The surface this binder covered was mostly a face of β-strands, with aromatic and small side chains in the middle and loops carrying glycines and charged residues around the rim. It belonged to a DUF4286 domain-containing protein from the Bacteroidota/Chlorobiota group, and the design was a 91-residue minibinder that met it with a helix, a strand and nearby loops. Every structure and binding effect here was computed, not measured.

Target sequence: MKIIYNVTVSIDHDVQAEWLTWMKVDHIPAVLATGCFLEAKLSKILAEESGGLAYSIQYLCQDADTLEMYQEKHAPELQNIHHAKYLGKYAAFRTILRVEEVFKK

Starting binder: QIPRFTPDSRATTTLGDDRLTISRDDDTLTFRMEEGDGEAAIYRVKNVLEIIEIDPSEIRDLAQARHIARLIAQQHASGDPDAFSETVERR

Co-folded model of the target and the binder:
């Protein structure tokens, strides 16, 4: 069963444009370069913006074992890079979802 | 190393003069946001059934904590009007 690793990021208004460019050009590609994920979807979350802007990055993973390997081998380094760059200017939460069914049309 | 909020988990952090407590009891995630010695805002999000990871060290202040709590609530909104609540408590 495929897994979605969803990362929701609240990002401060004054760094959002720079952060978004860096996410698209550098960070998301670096996560994909680990080989652990089949794809990533970056979405703007349509919500109240008084506390910041919000984005979702949904990483699709082949299975739970692959996600566990990512969490063990790769996530600390990649999360530390993001944290070092944007400390004090972002907060996030992460949810792990199992794909039960995909409906198309 | 990001903390997972499984049932019966709790984390408290100090944000200057303010305090943030994040706790989970079964399927309810609670953000207790204490502003100095004054009001506390208590945000409760129900129907949190999945693994959720929050690193309190990322949260700089109560405004950011409030934003995170509201985003979690939005992700768990499913037409249940009781799935999210906010109360205000003095002292």
């Amino acid at each position: 069963m495929k897994i979605i690793y969803n990362v929701t990021v609240s990002i401060d208004h004054d760094v959002q444009a720079e952060w978004l460019t860096w996410m698209k050009v550098d960070h998301i590609p670096a996560v994909l370069a680990t080989g652990c994920f089949l794809e990533a979807k970056l979405s703007k979350i349509l919500a109240e913006e008084s506390g910041g802007l919000a984005y979702s990055i949904q990483y699709l993973c082949q299975d739970a074992d692959t996600l566990e390997m990512y969490q063990e081998k790769h996530a600390p380094e990649l999360q530390n890079i993001h944290h070092a760059k944007y400390l004090g200017k972002y907060a996030a939460f992460r949810t792990i979802l199992r794909v039960e069914e995909v409906f198309k049309k | 190393q990001i903390p997972r909020f499984t049932p019966d988990s709790r984390a408290t952090t100090t944000l200057g003069d303010d305090r943030l407590t994040i706790s989970r009891d079964d399927d309810t995630l609670t953000f207790r946001m204490e502003e100095g010695d004054g009001e506390a805002a208590i945000y409760r999000v129900k129907n949190v059934l999945e693994i959720i990871e929050i690193d309190p060290s990322e949260i700089r202040d109560l405004a950011q904590a409030r934003h995170i709590a509201r985003l979690i609530a939005q992700q768990h909104a499913s037409g249940d009007p009781d799935a999210f609540s906010e109360t205000v408590e003095r002292r």

The first mutant changed binder Glu58 to Ser. This loop glutamate had packed against target Tyr90 and Ala91, hydrogen-bonded to Tyr90 and the Ala92 backbone, and formed a salt bridge with Arg94. Predicted binding was weaker. Serine kept only the Tyr90 packing, probably because it was too short to reach the polar partners, and the starting design stayed in place.

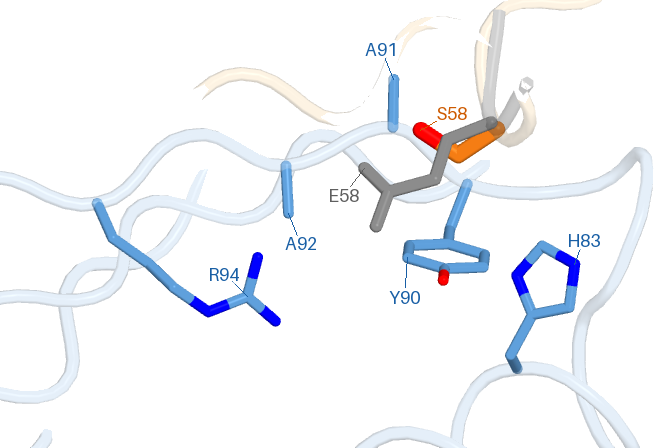
Binder Glu58 to Ser, with the old side chain gray, the new one orange, and target residues including Tyr90, Ala92 and Arg94 blue. Only one of the repeated predictions is pictured each time, with dashes for its possible hydrogen bonds; some don't hold up in repeat predictions, and the text doesn't count them.

Leu49 to Pro altered a binder loop residue that had no lasting contact with the target. Predicted affinity was higher, making this the best design so far. The proline packed against target Thr95, as did binder His76, and binder Ile51 picked up target Ile96, although binder Gln64 lost a hydrogen bond. Proline restricts the backbone, so it may have held the loop in a shape that seated the adjoining strand.

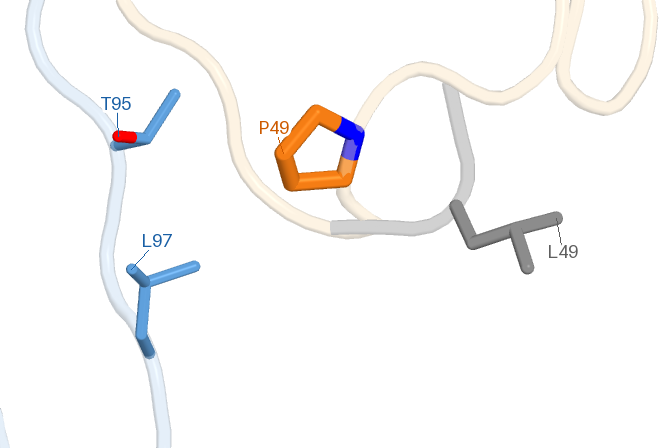
Binder Leu49 to Pro, beside target Thr95 and Leu97.

On the Pro49 background, one mutant combined Ile54 to Val, Leu71 to Met and Gln75 to Met. Binder Ile54 had only grazed target Ala92 and Phe93. In the binder helix, Leu71 had rested on target Ala54 and Phe93, while Gln75 had touched Phe93 and hydrogen-bonded to target Thr8. The modelled interaction got weaker, and the set was dropped. All three new side chains packed on Phe93, but methionine did not replace the bond to Thr8. That loss may have mattered, though the replacements were not tested separately.

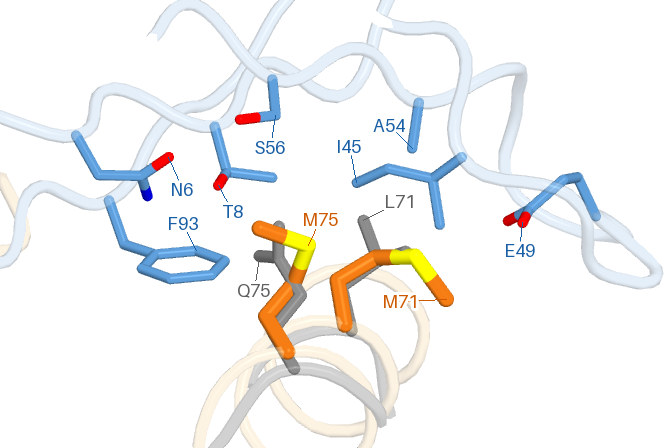
Binder Leu71 to Met and Gln75 to Met, with target residues including Thr8, Ile45, Ala54 and Phe93.

Ile52, on the binder strand, lay across target Phe93 and Thr95. With Ile52 to Ala, predicted affinity was much lower. Alanine still reached Phe93 but not Thr95, and binder Leu71 and His76 lost their packing on those respective residues. The larger, branched side chain seemed to support the fit of the helix as well as its own patch.

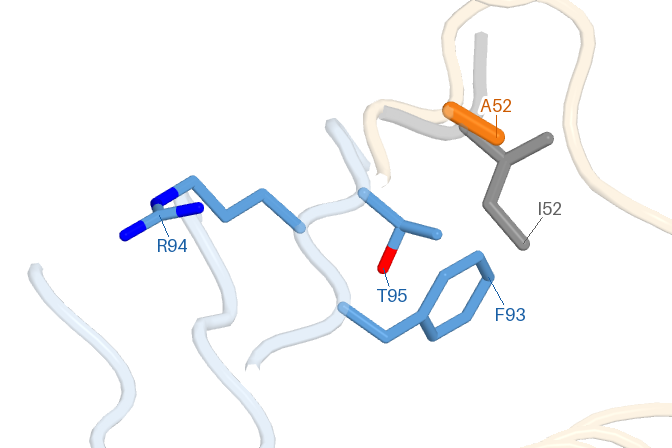
Binder Ile52 to Ala, facing target Phe93, Arg94 and Thr95.

Next came Asp55 to Val, at a binder loop position that just brushed target Ala92. Predicted binding was reduced. Valine made only glancing contact with target Ala92 and Arg94, and binder Ile2 came away from target Gln79. These small shifts did not clearly explain the result.

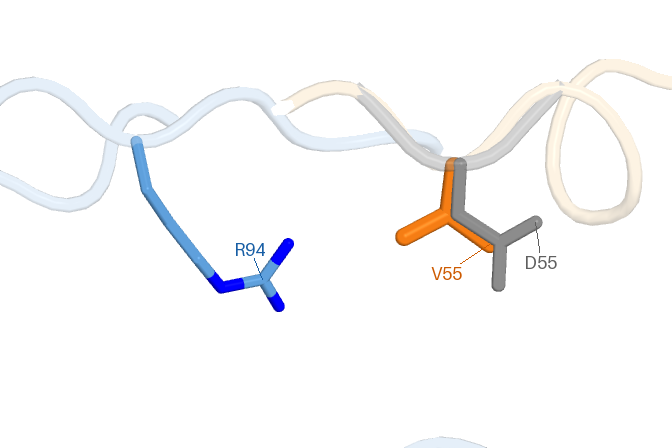
Binder Asp55 to Val, near target Arg94.

Ile54 to Arg, Arg60 to Gly and Gln75 to Phe were then made together. Binder Ile54 had sat at the edge of target Phe93, Arg60 had bonded to target Asp12 and the Gly88 backbone, and Gln75 had contacted target Thr8 and Phe93. Predicted binding was far weaker. The binder could not be placed reliably on the target, so there were no new contacts to interpret. A lost salt bridge, a charge beside a hydrophobic patch and a crowding ring were all plausible causes.

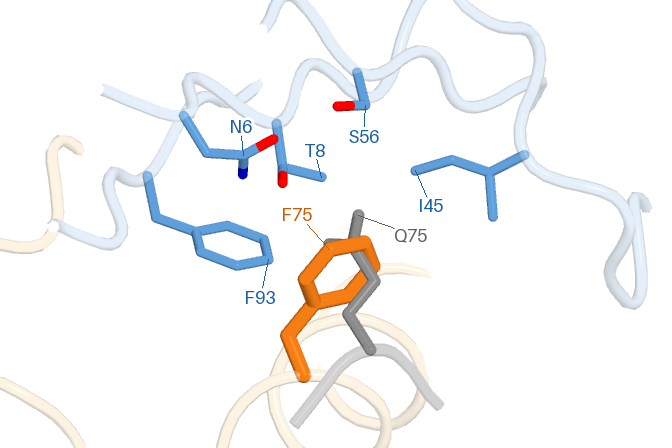
Binder Gln75 to Phe, with target Asn6, Thr8, Ile45, Ser56 and Phe93.

Gln74 to Trp replaced a binder helix residue that hydrogen-bonded to the backbone of target Leu46. Predicted binding was essentially unchanged, and the replacement was not kept. Tryptophan packed on target Ile45 instead, so the new hydrophobic contact may have roughly paid for the missing hydrogen bond.

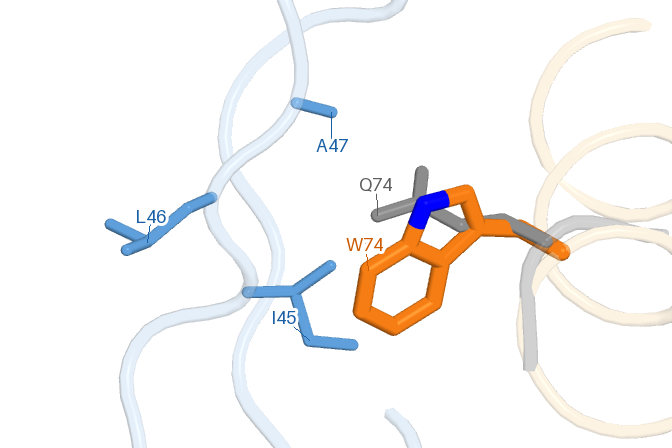
Binder Gln74 to Trp, alongside target Ile45, Leu46 and Ala47.

Glu35 to Arg reversed a charge on a binder strand, at a position with no persistent target contact. The modelled interaction got stronger, and Arg35 joined Pro49 in the best design so far. The arginine made no steady contact either. Elsewhere, binder Ile54 settled on target Phe93 and binder Arg60 on target Gly88, while binder His67 lost its packing on target Ser10. The effect was presumably indirect, perhaps electrostatic, but the contacts did not establish a cause.

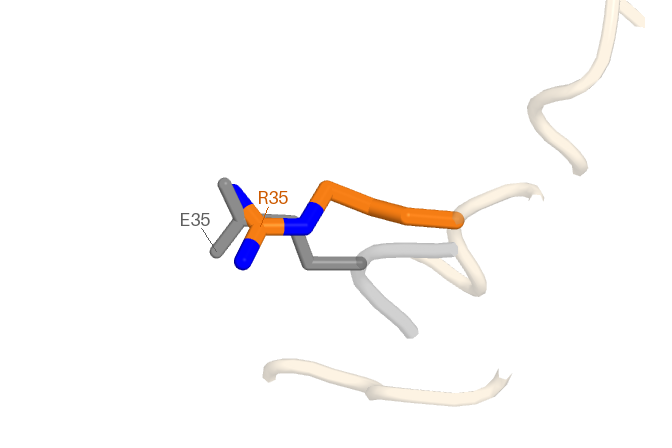
Binder Glu35 to Arg, with no target residue near enough to draw.

Binder Pro49, which rested on target Thr95, was revisited with Pro49 to Ile. This gave much lower predicted affinity. Isoleucine found no stable partner, binder Ile51 left target Ile96, and binder His76 lost a hydrogen bond to Thr95. Like the original leucine, it offered hydrophobic bulk without engaging the target, which suggested that proline's backbone geometry was the useful feature.

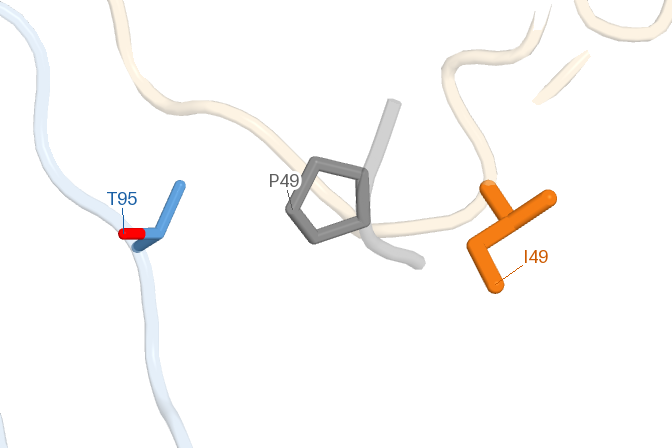
Binder Pro49 to Ile, next to target Thr95.

In the binder helix, Arg70 formed a salt bridge with target Glu48. Changing Arg70 to Met left predicted affinity about the same, so arginine stayed in the best design so far. Methionine hardly touched Glu48, and binder His67 regained its packing on target Ser10. The bridge was probably worth little, as is common when water competes for both charges.

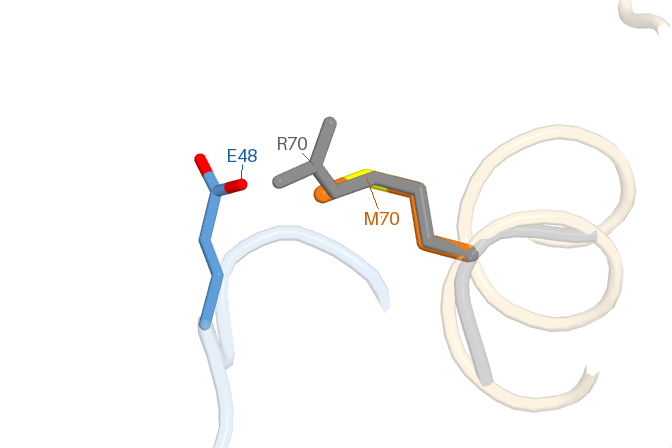
Binder Arg70 to Met, opposite target Glu48.

Another mutant carried Gln1 to Leu, Glu53 to Asp and Ile72 to Pro. Binder Gln1 had skimmed target Pro76, Glu53 had paired backbone to backbone with target Arg94, and Ile72 had packed on target Phe93. Predicted binding was sharply reduced. Leu1 reached target Ile96, and the other two positions kept their contacts, but binder His67 and Gln74 lost hydrogen bonds to the backbones of target Gly51 and Leu46. Proline lacks the amide hydrogen that a helix uses, so distortion there was a reasonable, though unisolated, suspect.

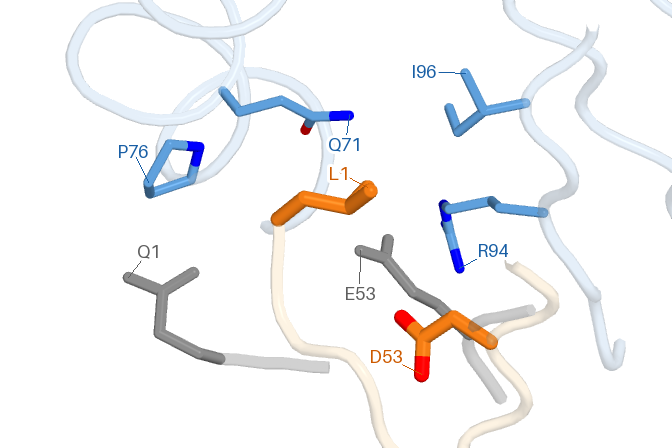
Binder Glu53 to Asp and Gln1 to Leu, with target Gln71, Pro76, Arg94 and Ile96.

Gln75 to Pro was made alone, where the binder's glutamine hydrogen-bonded to target Thr8 and packed against Thr8 and Ile45. The result was weaker predicted binding. Proline held no steady contact, and its binder neighbours Gln74 and His76 also lost hydrogen bonds to the target. Both the missing side-chain amide and a disturbed helical turn could have contributed.

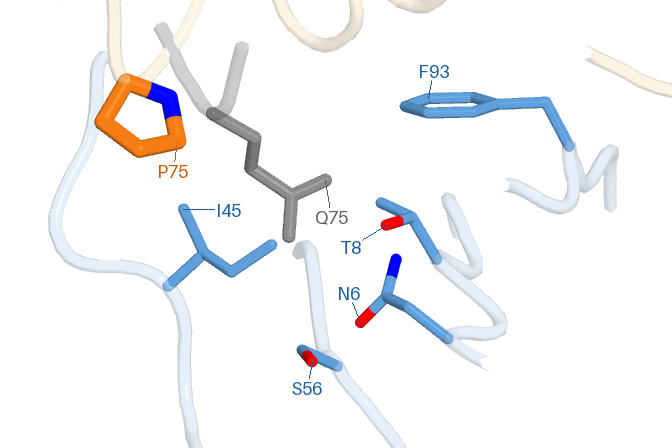
Binder Gln75 to Pro, with target residues including Asn6, Thr8 and Ile45.

Glu58 to Gln returned to the binder loop, where glutamate now packed on target Tyr90 and Ala91 and hydrogen-bonded to Tyr90 and the Ala92 backbone. Predicted affinity barely moved, and glutamate was retained. Glutamine reproduced all of those contacts. Set beside the serine result, this implied that reach and hydrogen bonding mattered more here than negative charge.

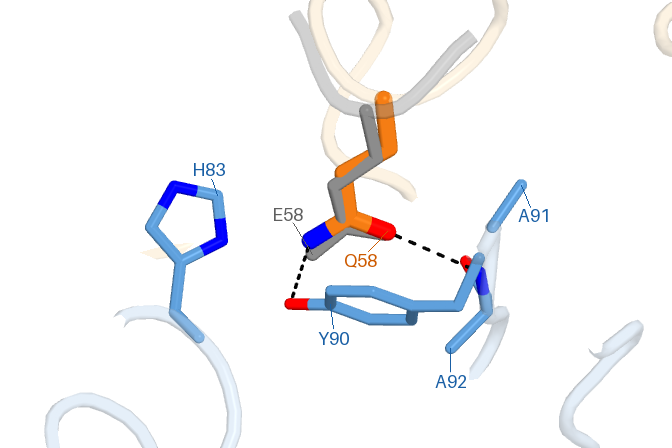
Binder Glu58 to Gln, among target His83, Tyr90, Ala91 and Ala92.

Glu58 to Ala was combined with Ile59 to Leu and His76 to Phe. Binder Glu58 had held the same stretch from target Tyr90 to Ala92, Ile59 had lightly touched target Ala91, and His76 had hydrogen-bonded to target Thr95 while packing on Thr95 and Leu97. The modelled interaction got much weaker. Leu59 packed on Ala91 and Phe76 on Thr95, but Ala58 made only faint contacts, and the hydrogen bonds from positions 58 and 76 were gone. Shortening residue 58 probably hurt, as with serine, although its share could not be separated.

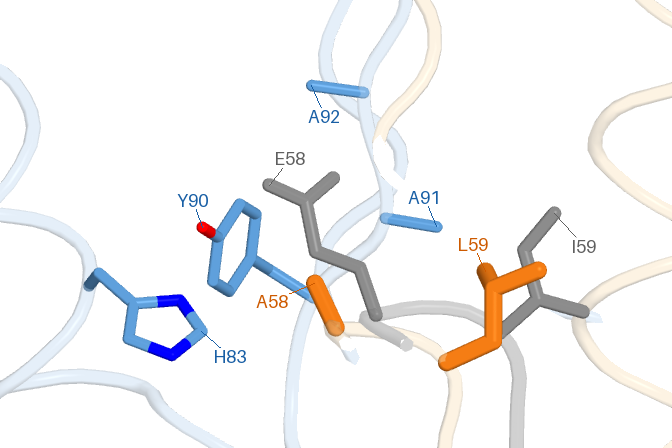
Binder Glu58 to Ala and Ile59 to Leu, with target His83, Tyr90, Ala91 and Ala92.

Ile52 to Ala was tried again, now with Arg35 present and the binder's isoleucine packing only on target Thr95. Predicted binding was once more far weaker. Alanine scarcely reached target Arg94 and Thr95, and binder Arg60 lost its packing on target Gly88. A large penalty on both backgrounds argued that side-chain volume here mattered more than the modest contact suggested.

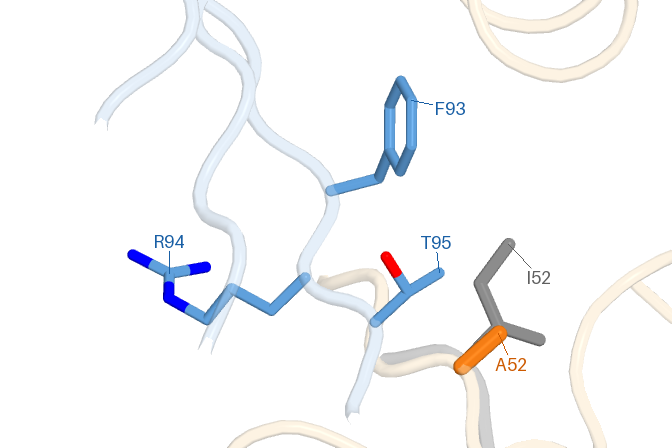
Binder Ile52 to Ala, shown against target Phe93, Arg94 and Thr95.

Leu15 to Ile, His67 to Gln and Arg70 to Met came as a group. Binder Leu15 had no regular target contact, and Arg70 had paired with target Glu48. Binder His67 had lain against target Gly51 and Gly52, hydrogen-bonding to Ser10 and the backbones of Glu48 and Gly51. Predicted binding was improved, and all three entered the best design so far.

Gln67 kept the bonds to target Ser10 and Glu48 and bonded to the Gly52 backbone in place of Gly51. Ile15 and Met70 made no steady contacts, while binder Pro49 gained target Leu97 and binder Gln64 gained target Gly51. A flexible amide may have suited the accessible backbone of this glycine-containing loop. Arg70 to Met had been neutral alone, which pointed toward the other replacements or the combination without singling one out.

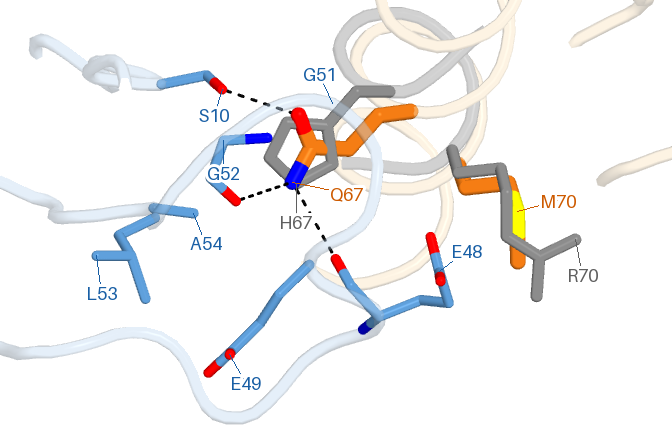
Binder His67 to Gln and Arg70 to Met, with target residues including Ser10, Glu48, Gly51 and Gly52.

Pro49 to Arg changed a binder residue that by then lay on both target Thr95 and Leu97. Predicted affinity was far lower. Arginine held neither contact, and binder Ile51 again lost target Ile96. Leucine, isoleucine and arginine had all failed to engage here, supporting the idea that proline shaped the entry into the strand.

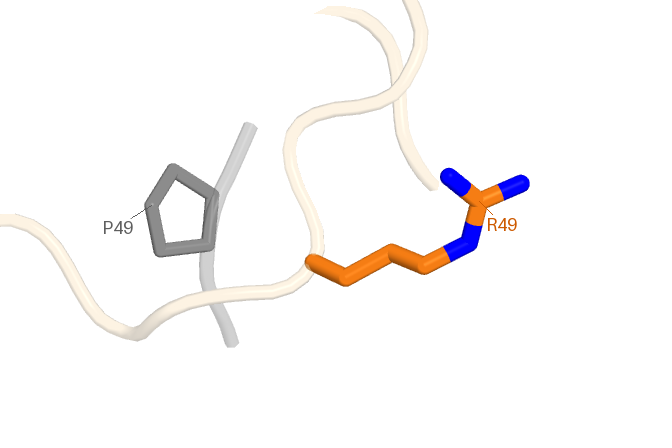
Binder Pro49 to Arg, with the old binder laid onto the new pose and no target residue close enough to draw.

Arg60 to Asn, Gln74 to Ala and Gln75 to Met were tested together. Binder Arg60 had formed a salt bridge with target Asp12 and contacted Gly88 and Lys89. Binder Gln74 had hydrogen-bonded to the target Leu46 backbone, and Gln75 to target Asn6 and Thr8. Predicted binding was reduced, so the set was discarded. Asn60 and Ala74 only brushed the target, while Met75 kept just the packing on target Ile45. The combined loss of polar contacts was the likely cause.

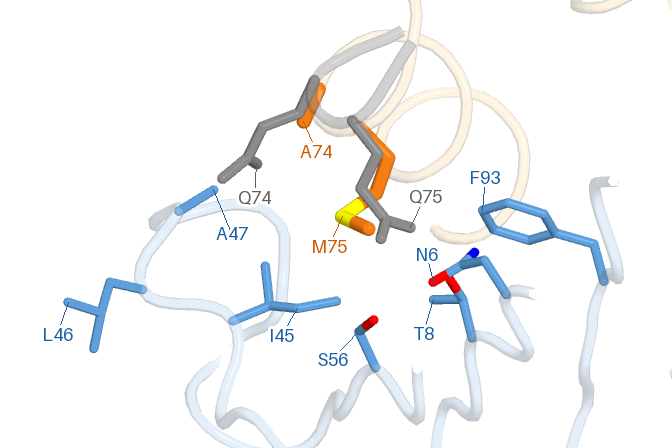
Binder Gln75 to Met and Gln74 to Ala, with target residues including Asn6, Thr8, Ile45 and Leu46.

The best design overall therefore carried Leu15 to Ile, Glu35 to Arg, Leu49 to Pro, His67 to Gln and Arg70 to Met. Its predicted binding was much stronger than that of the starting design, and its interface was modelled with confidence.

Final binder: QIPRFTPDSRATTTIGDDRLTISRDDDTLTFRMERGDGEAAIYRVKNVPEIIEIDPSEIRDLAQARQIAMLIAQQHASGDPDAFSETVERR

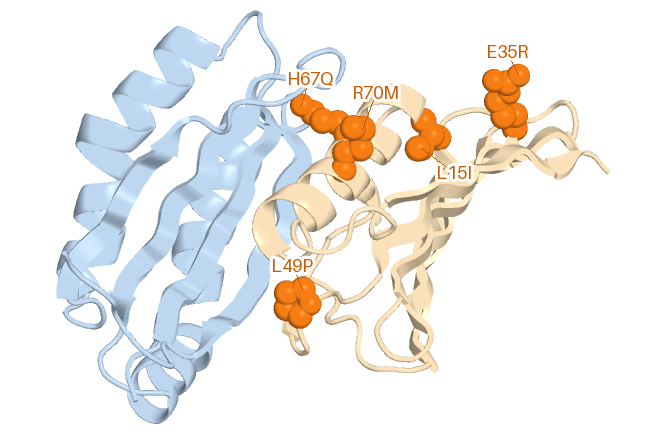
The whole final complex, with the target pale blue, the binder pale orange and side chains that differ from the start as orange spheres.

Taken together, the predictions favored a binder that covered the target strand from Phe93 to Leu97 with well-positioned hydrophobic side chains. The clearest preferences were proline at binder position 49 and the bulk of isoleucine at 52, next to the backbone pairing of binder Glu53 with target Arg94. Binder Ile54, Ile68, Leu71 and Ile72 surrounded target Phe93, although none was tested alone.

Around that center, the predictions favored polar side chains with enough reach: glutamate or glutamine at binder position 58 for target Tyr90 and Ala92, and glutamine at 75 for target Asn6 and Thr8. Arginine at 60 for target Asp12 and glutamine at 67 for target Ser10 and the nearby loop had support only from combined mutants. Binder position 70 tolerated methionine and 74 tolerated tryptophan, while Arg35 helped without steady contact. The changes to avoid, by these predictions, were shrinking binder residues 52 or 58, replacing Pro49, putting proline in the interface helix, and trading several hydrogen-bonding groups at once for nonpolar ones.